A helical surface that mixes greasy and charged side chains poses a double problem: a binder must cover the hydrocarbon without stranding a charge away from water. Here that surface belongs to a BEN domain-containing protein from Strongylidae, and the binder is a nanobody. Every structure and effect reported here comes from computation, with nothing measured.

Target: MTGKETSNEYVEYDTSDEIDTKTGIVAGDTDNEVIKRLTAIETKLSVMEERLSRVEHMEEMLAEILRRLPATDTGEIRYTHTSPEFVAQLRTLKGSNVTQFALDLEAEIYKDDASELDLPVERRLKTKDKVIFLRQCVNEYYSVPQHLKEATWKRVREALDSRVRRLRKRVRDVQGNPSSQSNLPDGLNF

Starting nanobody: EVQLVESGGGLVQAGGSLRLSCAASGSISNILTRRWYRQAPGKQRELVASIFSSGSKIYVDSVKGRFTISRDNAENTLYLQMNSLKPEDTAVYYCWDLLFGPGSSSYWGQGTQVTVSS

Folding the sequences together gives this model.
């Protein structure tokens, strides 16, 4: 509360001096009043357009920020891309190796749509549900305590992204220089 | 980019064995996961066995101990050894590969029929 917000008082439209009864209005005066009101409306629309433009820019910035924030995994796991039995089998096979568990589970959940599998995890905008599921499975199947969930996910994400970087380089090398292609083992060198 | 061709299906008596093969051709340096699926008449296609690039193997419960998935990376061939076959194993068996790369894709073979008579 300003106590004195006087700035708008200084801009005053006074086109109807002493016309309280509004009798005998001349057509020229009416046209001038209409023009003033149309101009005011146009000014307000321009301000609204600029505000909308700023809102749209803020929405783009917020979308970028949300894309870069780690996902929250407080919900119950929903098994839409694989079965609980599959994940349990994989957990057993990998033992304490959470990064290998995550790498193989990633391949499973992308079996139906692998289009974003070659992107860094944080850039997978179409398959965020798969990334959330992967994080939920890591936390649940490895009983990750709350205070370690971010650190564990950072390790897992780096392992996933490292595979993406190695594979992207290998694909570039094959496409740019096919004669340099070697018969690499299937394992860790994708 | 990758073509998958299954072979080794056929008619076999209950208790018998078959070995399915899946030959992969084309660019194979980026295969991430390989699998066998099957589809019985009137049913949805189901996973039978999976082998990951790590060498880990996963089986559906109904085939554990009877089926073995394996691969020969030098020949780009995936195998399914099926022992102690039962009539409920009757299905078309499909080979499936997941590739990793730009526009990553999965590829299916055409299928091979396995019929187990009682």
């Amino acid at each position: 509360m300003t106590g004195k917000e006087t700035s708008n008082e200084y801009v005053e439209y006074d086109t109807s001096d002493e016309i309280d009864t509004k009798t005998g209005i001349v057509a020229g005066d009416t046209d001038n009043e209409v023009i003033k009101r149309l101009t005011a409306i146009e000014t307000k629309l321009s301000v609204m357009e600029e505000r909308l433009s700023r809102v749209e820019h803020m929405e783009e910035m917020l979308a970028e920020i949300l894309r870069r924030l780690p996902a929250t995994d407080t919900g119950e796991i929903r098994y839409t891309h694989t079965s609980p039995e599959f994940v349990a089998q994989l957990r057993t096979l990998k033992g304490s190796n959470v990064t290998q568990f995550a790498l193989d589970l990633e391949a499973e959940i992308y079996k139906d749509d692998a289009s974003e599998l070659d992107l860094p995890v944080e850039r997978r905008l179409k398959t965020k549900d798969k990334v959330i599921f992967l994080r939920q499975c890591v936390n649940e199947y490895y009983s990750v305590p709350q205070h370690l969930k971010e650190a564990t996910w950072k390790r897992v994400r780096e392992a996933l992204d490292s595979r993406v970087r190695r594979l992207r380089k290998r694909v570039r090398d094959v496409q740019g220089n096919p004669s340099s292609q070697s018969n690499l083992p299937d394992g860790l060198n994708f | 980019e990758v073509q998958l061709v299954e072979s080794g299906g056929g008619l076999v008596q209950a208790g018998g064995s078959l070995r399915l093969s899946c030959a992969a051709s084309g660019s194979i340096s980026n295969i991430l996961t390989r699998r066998w699926y099957r589809q019985a008449p009137g049913k949805q296609r189901e996973l039978v066995a999976s082998i990951f690039s790590s060498g880990s193997k996963i089986y559906v419960d109904s085939v554990k101990g009877r089926f073995t998935i394996s691969r020969d990376n030098a020949e780009n061939t995936l195998y399914l050894q099926m022992n102690s076959l039962k009539p409920e194993d009757t299905a078309v068996y499909y080979c499936w590969d997941l590739l990793f790369g730009p526009g990553s894709s999965s590829y299916w073979g055409q299928g091979t029929q396995v019929t187990v008579s009682s």

Numbering runs sequentially along each chain, with no antibody scheme. At the start, the binder's CDR2 lies against target F86, Q89, L90, L93, K94 and D104. CDR1 reaches target E108 and R163, while CDR3 extends from target A107 to V171. This design is the current lead, and each mutant is made from whichever design holds that place.

F52H, compared with the current lead, is predicted to reduce affinity sharply. The binder's F52, in CDR2, rests against target F86 and D104. Histidine is smaller and more polar, and probably replaces that phenyl ring poorly. The mutant has no reliable pose, so its contacts are unknown.

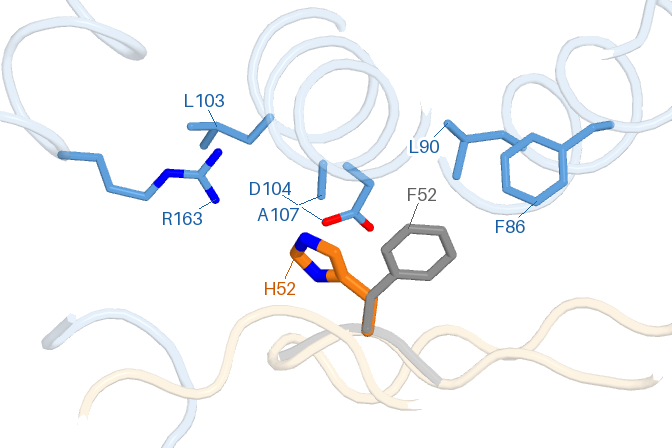
F52H laid onto the earlier pose, with the old side chain gray, the new one orange, and target residues including F86, L90 and D104 blue. Only one of the repeated predictions is pictured each time, with dashes for its possible hydrogen bonds; only those that persist from model to model count as bonds in the text.

T33L in the binder's CDR1 is expected to raise affinity. Threonine only grazes target A107, whereas leucine packs against it, plausibly because a longer nonpolar side chain can reach alanine's small methyl group. Binder F52 also gains contact with target E108, although binder R35 moves near the similarly charged target K111. The mutant becomes the current lead.

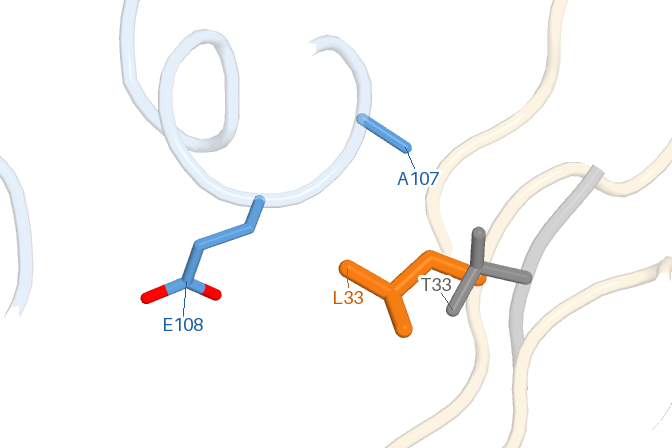
T33L with target A107 and E108.

Our model estimates that S105K, in CDR3, boosts binding. Serine brushes target A114, and lysine finds no stable partner, so no new contact explains the gain. Binder R35 is no longer close to target K111, which may relieve some repulsion. S105K joins T33L in the current lead.

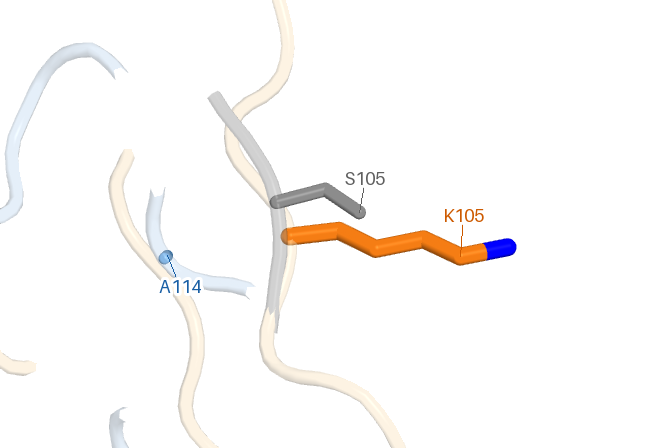
S105K with target A114.

Given L33S, the mutant is expected to fall short of the current lead in binding. Serine retains only a glancing touch on target A107. Binder R35 now packs against target K111, and the backbone of binder Y59 hydrogen-bonds to target Q89, but these apparently do not repay the lost nonpolar contact. Leucine stays.

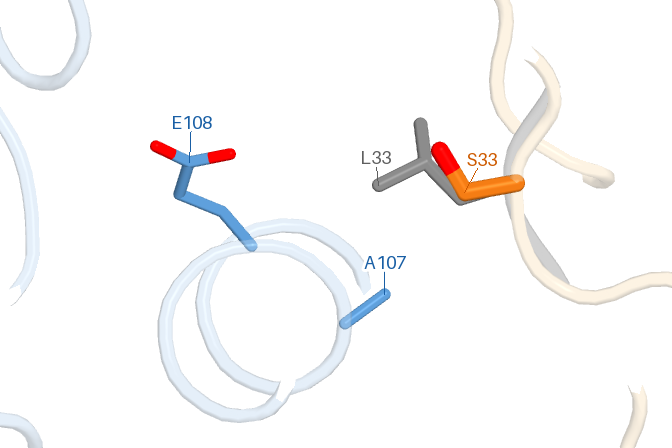
L33S with target A107 and E108.

L33G is predicted to weaken affinity greatly relative to the current lead. Glycine offers target A107 no side chain, and the pose shifts. Binder L32 leaves target R163, and binder F52 leaves target F86 and A107. Binder R35 and Y37 make new contacts around target E108 and K111, but the pattern suggests that L33 helps seat its neighbors.

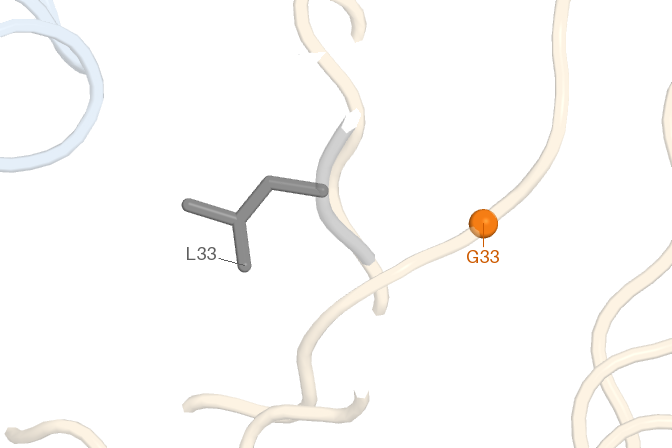
L33G with the old binder laid onto the new pose and no target residue near enough to draw.

R35L in the binder's CDR1 is expected to lower affinity severely. Arginine forms a salt bridge with target E108, and leucine can supply neither charge nor hydrogen bonds to a carboxylate. No dependable pose emerges, so the missing bridge is a likely cause, though an inferred one.

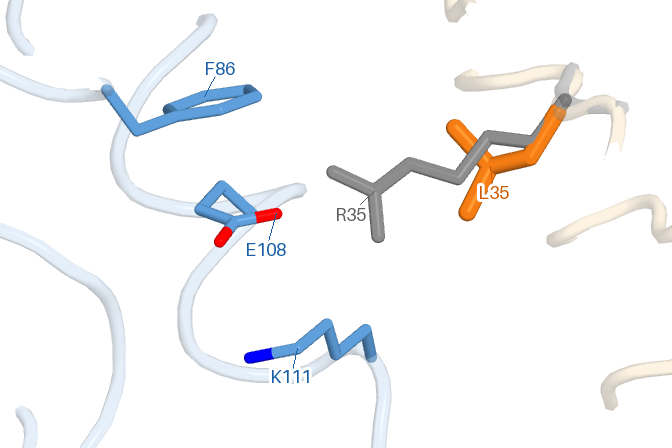
R35L laid onto the earlier pose, with target F86, E108 and K111.

Our model estimates that K57I, in CDR2, strengthens binding. Lysine and isoleucine both merely skim target L93, but neighboring binder S56 gains a hydrogen bond to target D104. The benefit may be indirect, with the β-branched isoleucine steadying this stretch of backbone. The current lead now carries T33L, S105K and K57I.

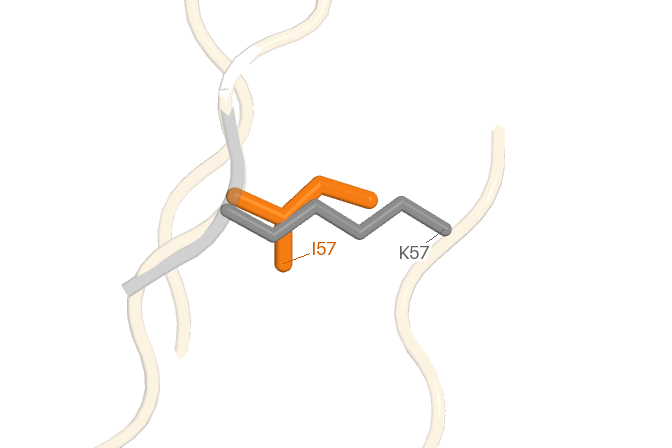
K57I, with no target residue near enough to draw.

Given F52D, the mutant is expected to bind far more weakly than the current lead. The phenyl ring lies against target F86, D104 and A107, while aspartate holds no lasting contact. The binder moves, losing L33's packing on target A107 and S54's hydrogen bonds to target K94 and D104, as its Y37 and W96 make new contacts around target E108 and K111. A short anion seems ill suited to a partly greasy, partly acidic patch.

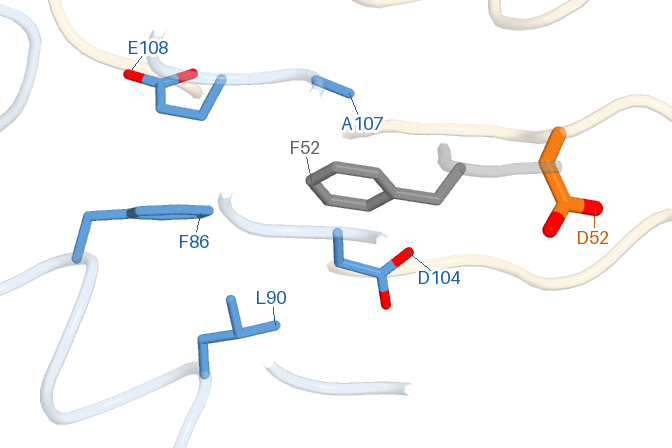
F52D with target F86, L90, D104, A107 and E108.

F100Y, compared with the current lead, is predicted to preserve affinity. This CDR3 ring sits among target D118, V164, L167 and R168. Tyrosine keeps most of that packing, adds target L117, and hydrogen-bonds to the backbone of V164. The new bond may only offset the cost of taking a hydroxyl out of water. Phenylalanine is kept.

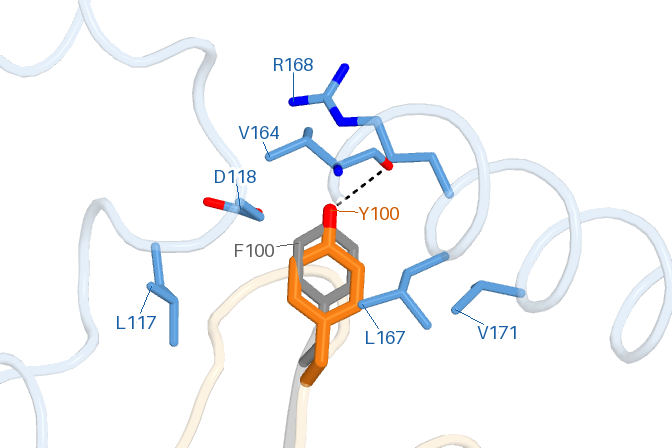
F100Y with target L117, D118, V164, L167, R168 and V171.

I28P in the binder's CDR1 is expected to leave affinity intact. Isoleucine has no consistent target contact, and proline just brushes target N189, while binder F100 picks up target L117. This peripheral position appears to tolerate proline's constrained backbone without profiting from it, and the edit is not carried forward.

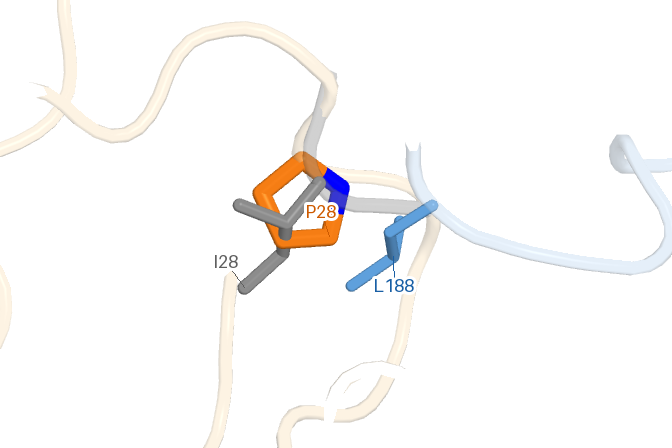
I28P with target L188.

Our model estimates that L33D diminishes binding. Aspartate gives up the packing on target A107, and a new hydrogen bond from binder Y59's backbone to target Q89 does not make up for it. A charge near target E108 may be unwelcome, but serine and glycine also fare worse than leucine, so lost nonpolar bulk is the simpler explanation.

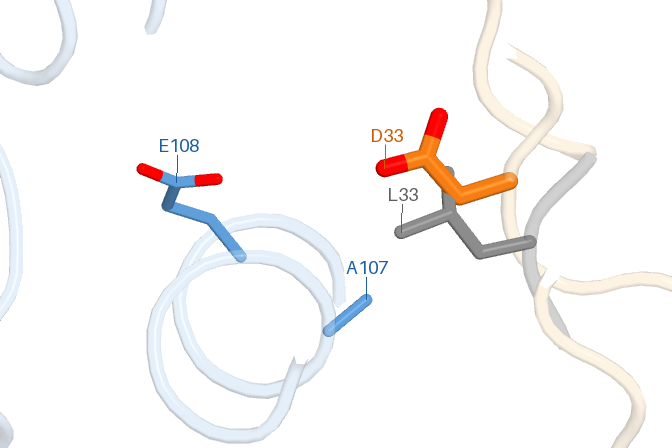
L33D with target A107 and E108.

Given S56W, the mutant is expected to fall far below the current lead in binding. This CDR2 serine hydrogen-bonds to target K94 and D104. Tryptophan replaces those bonds with packing on target L93 and K94. Covering more surface is probably a poor trade when it deprives charged groups of a well-placed hydroxyl.

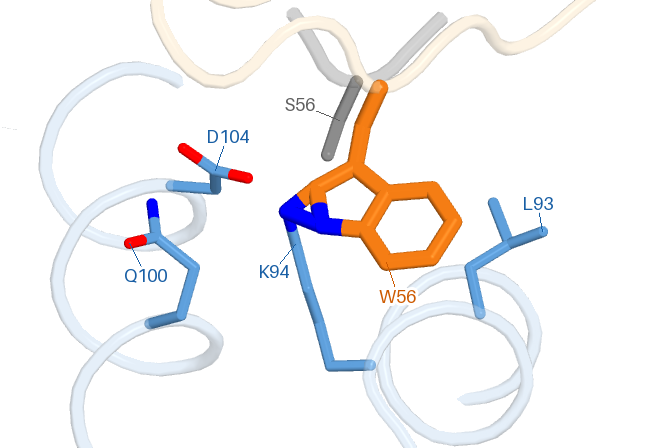
S56W with target L93, K94, Q100 and D104.

F52Y is predicted to reduce affinity relative to the current lead. Tyrosine keeps target F86 and D104, trades A107 for L90 and E108, and hydrogen-bonds to E108. Binder S53 also gains a hydrogen bond to target R163. These contacts look favorable and do not explain the loss. Perhaps burying a polar group is costly here, as histidine and aspartate also suggest.

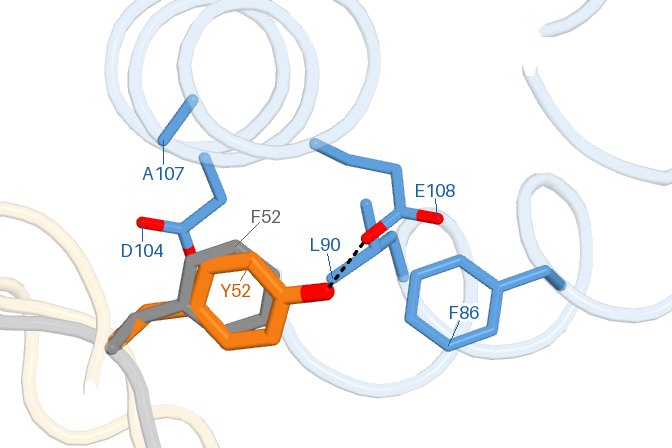
F52Y with target F86, L90, D104, A107 and E108.

F52E in the binder is expected to lower affinity drastically. The ring's packing disappears, and the new carboxylate lies near that of target D104, where repulsion is likely. As with aspartate, the pose shifts and binder Y37 and W96 engage target E108 and K111. Binder L32, L33 and S54 lose target R163, A107 and K94, respectively. F52 remains.

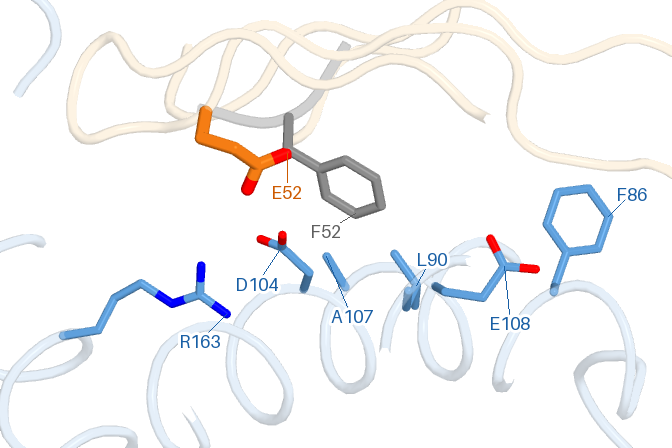
F52E with target F86, D104, A107, E108 and R163.

Our model estimates that S104R, in CDR3, does not appreciably change binding. Serine lies against target A114 and L117, whereas arginine settles on nothing. The backbone of binder G103 loses its hydrogen bond to target D118, but binder K105 now packs on target A114 and D118. The loop seems to exchange comparable contacts, and serine is retained.

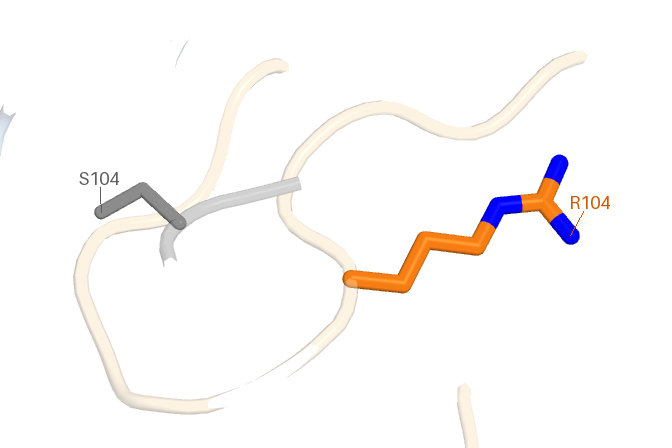
S104R with the old binder laid onto the new pose and no target residue near enough to draw.

Given I58V, the mutant is expected to equal the current lead in binding. This CDR2 isoleucine covers target F86, Q89, L90 and L93. Valine, shorter by a carbon, reaches only F86 and Q89, but binder F52 takes up contact with L90 and may compensate. The lead is unchanged.

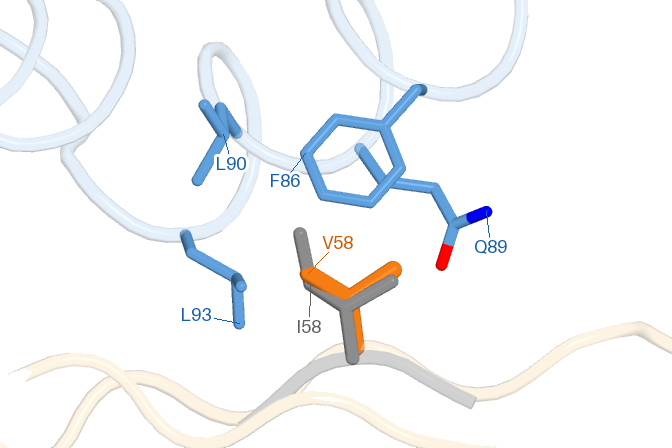
I58V with target F86, Q89, L90 and L93.

Y59I, compared with the current lead, is predicted to maintain affinity. Both side chains make only slight contact from CDR2 with target Q89, and binder framework residue L47 loses its packing on target F86. The hydrogen bond seen here in some designs uses the backbone, which may be why the side chain matters little. The edit is not adopted.

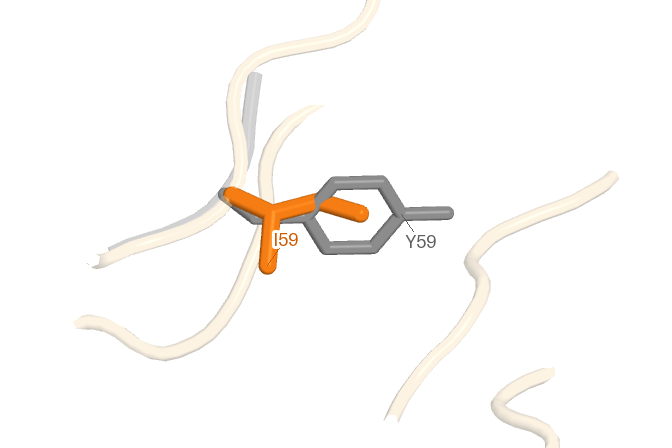
Y59I, with no target residue near enough to draw.

The best design carries T33L, K57I and S105K. It has a confidently modelled interface and is predicted to bind far better than the starting nanobody.

Final nanobody: EVQLVESGGGLVQAGGSLRLSCAASGSISNILLRRWYRQAPGKQRELVASIFSSGSIIYVDSVKGRFTISRDNAENTLYLQMNSLKPEDTAVYYCWDLLFGPGSKSYWGQGTQVTVSS

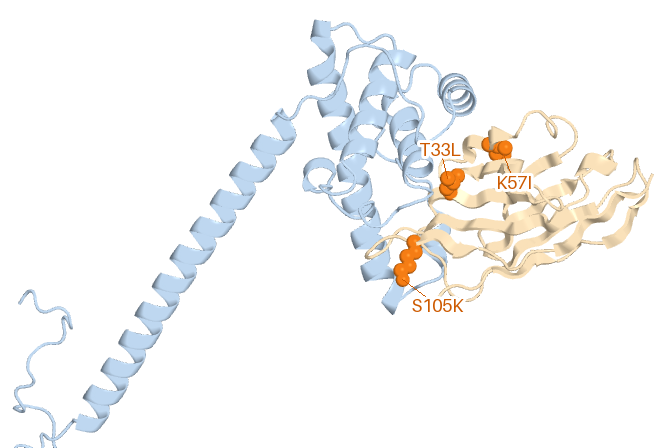
The final complex, with the target pale blue, the binder pale orange, and side chains that differ from the start as orange spheres.

For this target, the predictions favor nonpolar packing flanked by precise polar contacts. The binder does best with phenylalanine at 52 against target F86, D104 and A107, leucine at 33 against target A107, arginine at 35 for target E108, and serine at 56 for target K94 and D104. Binder S54 bonds to that same pair, though it is not varied here. Isoleucine at 57 and lysine at 105 are also favored, apparently indirectly.

There is more latitude at binder position 100, where either phenylalanine or tyrosine suits the patch around target L167, and at 58, where isoleucine or valine covers target F86. Positions 28, 59 and 104 each tolerate the substitution tried. The predictions argue against polar or acidic replacements at 52, small or acidic residues at 33, a bulky ring at 56, and giving up the salt bridge at 35.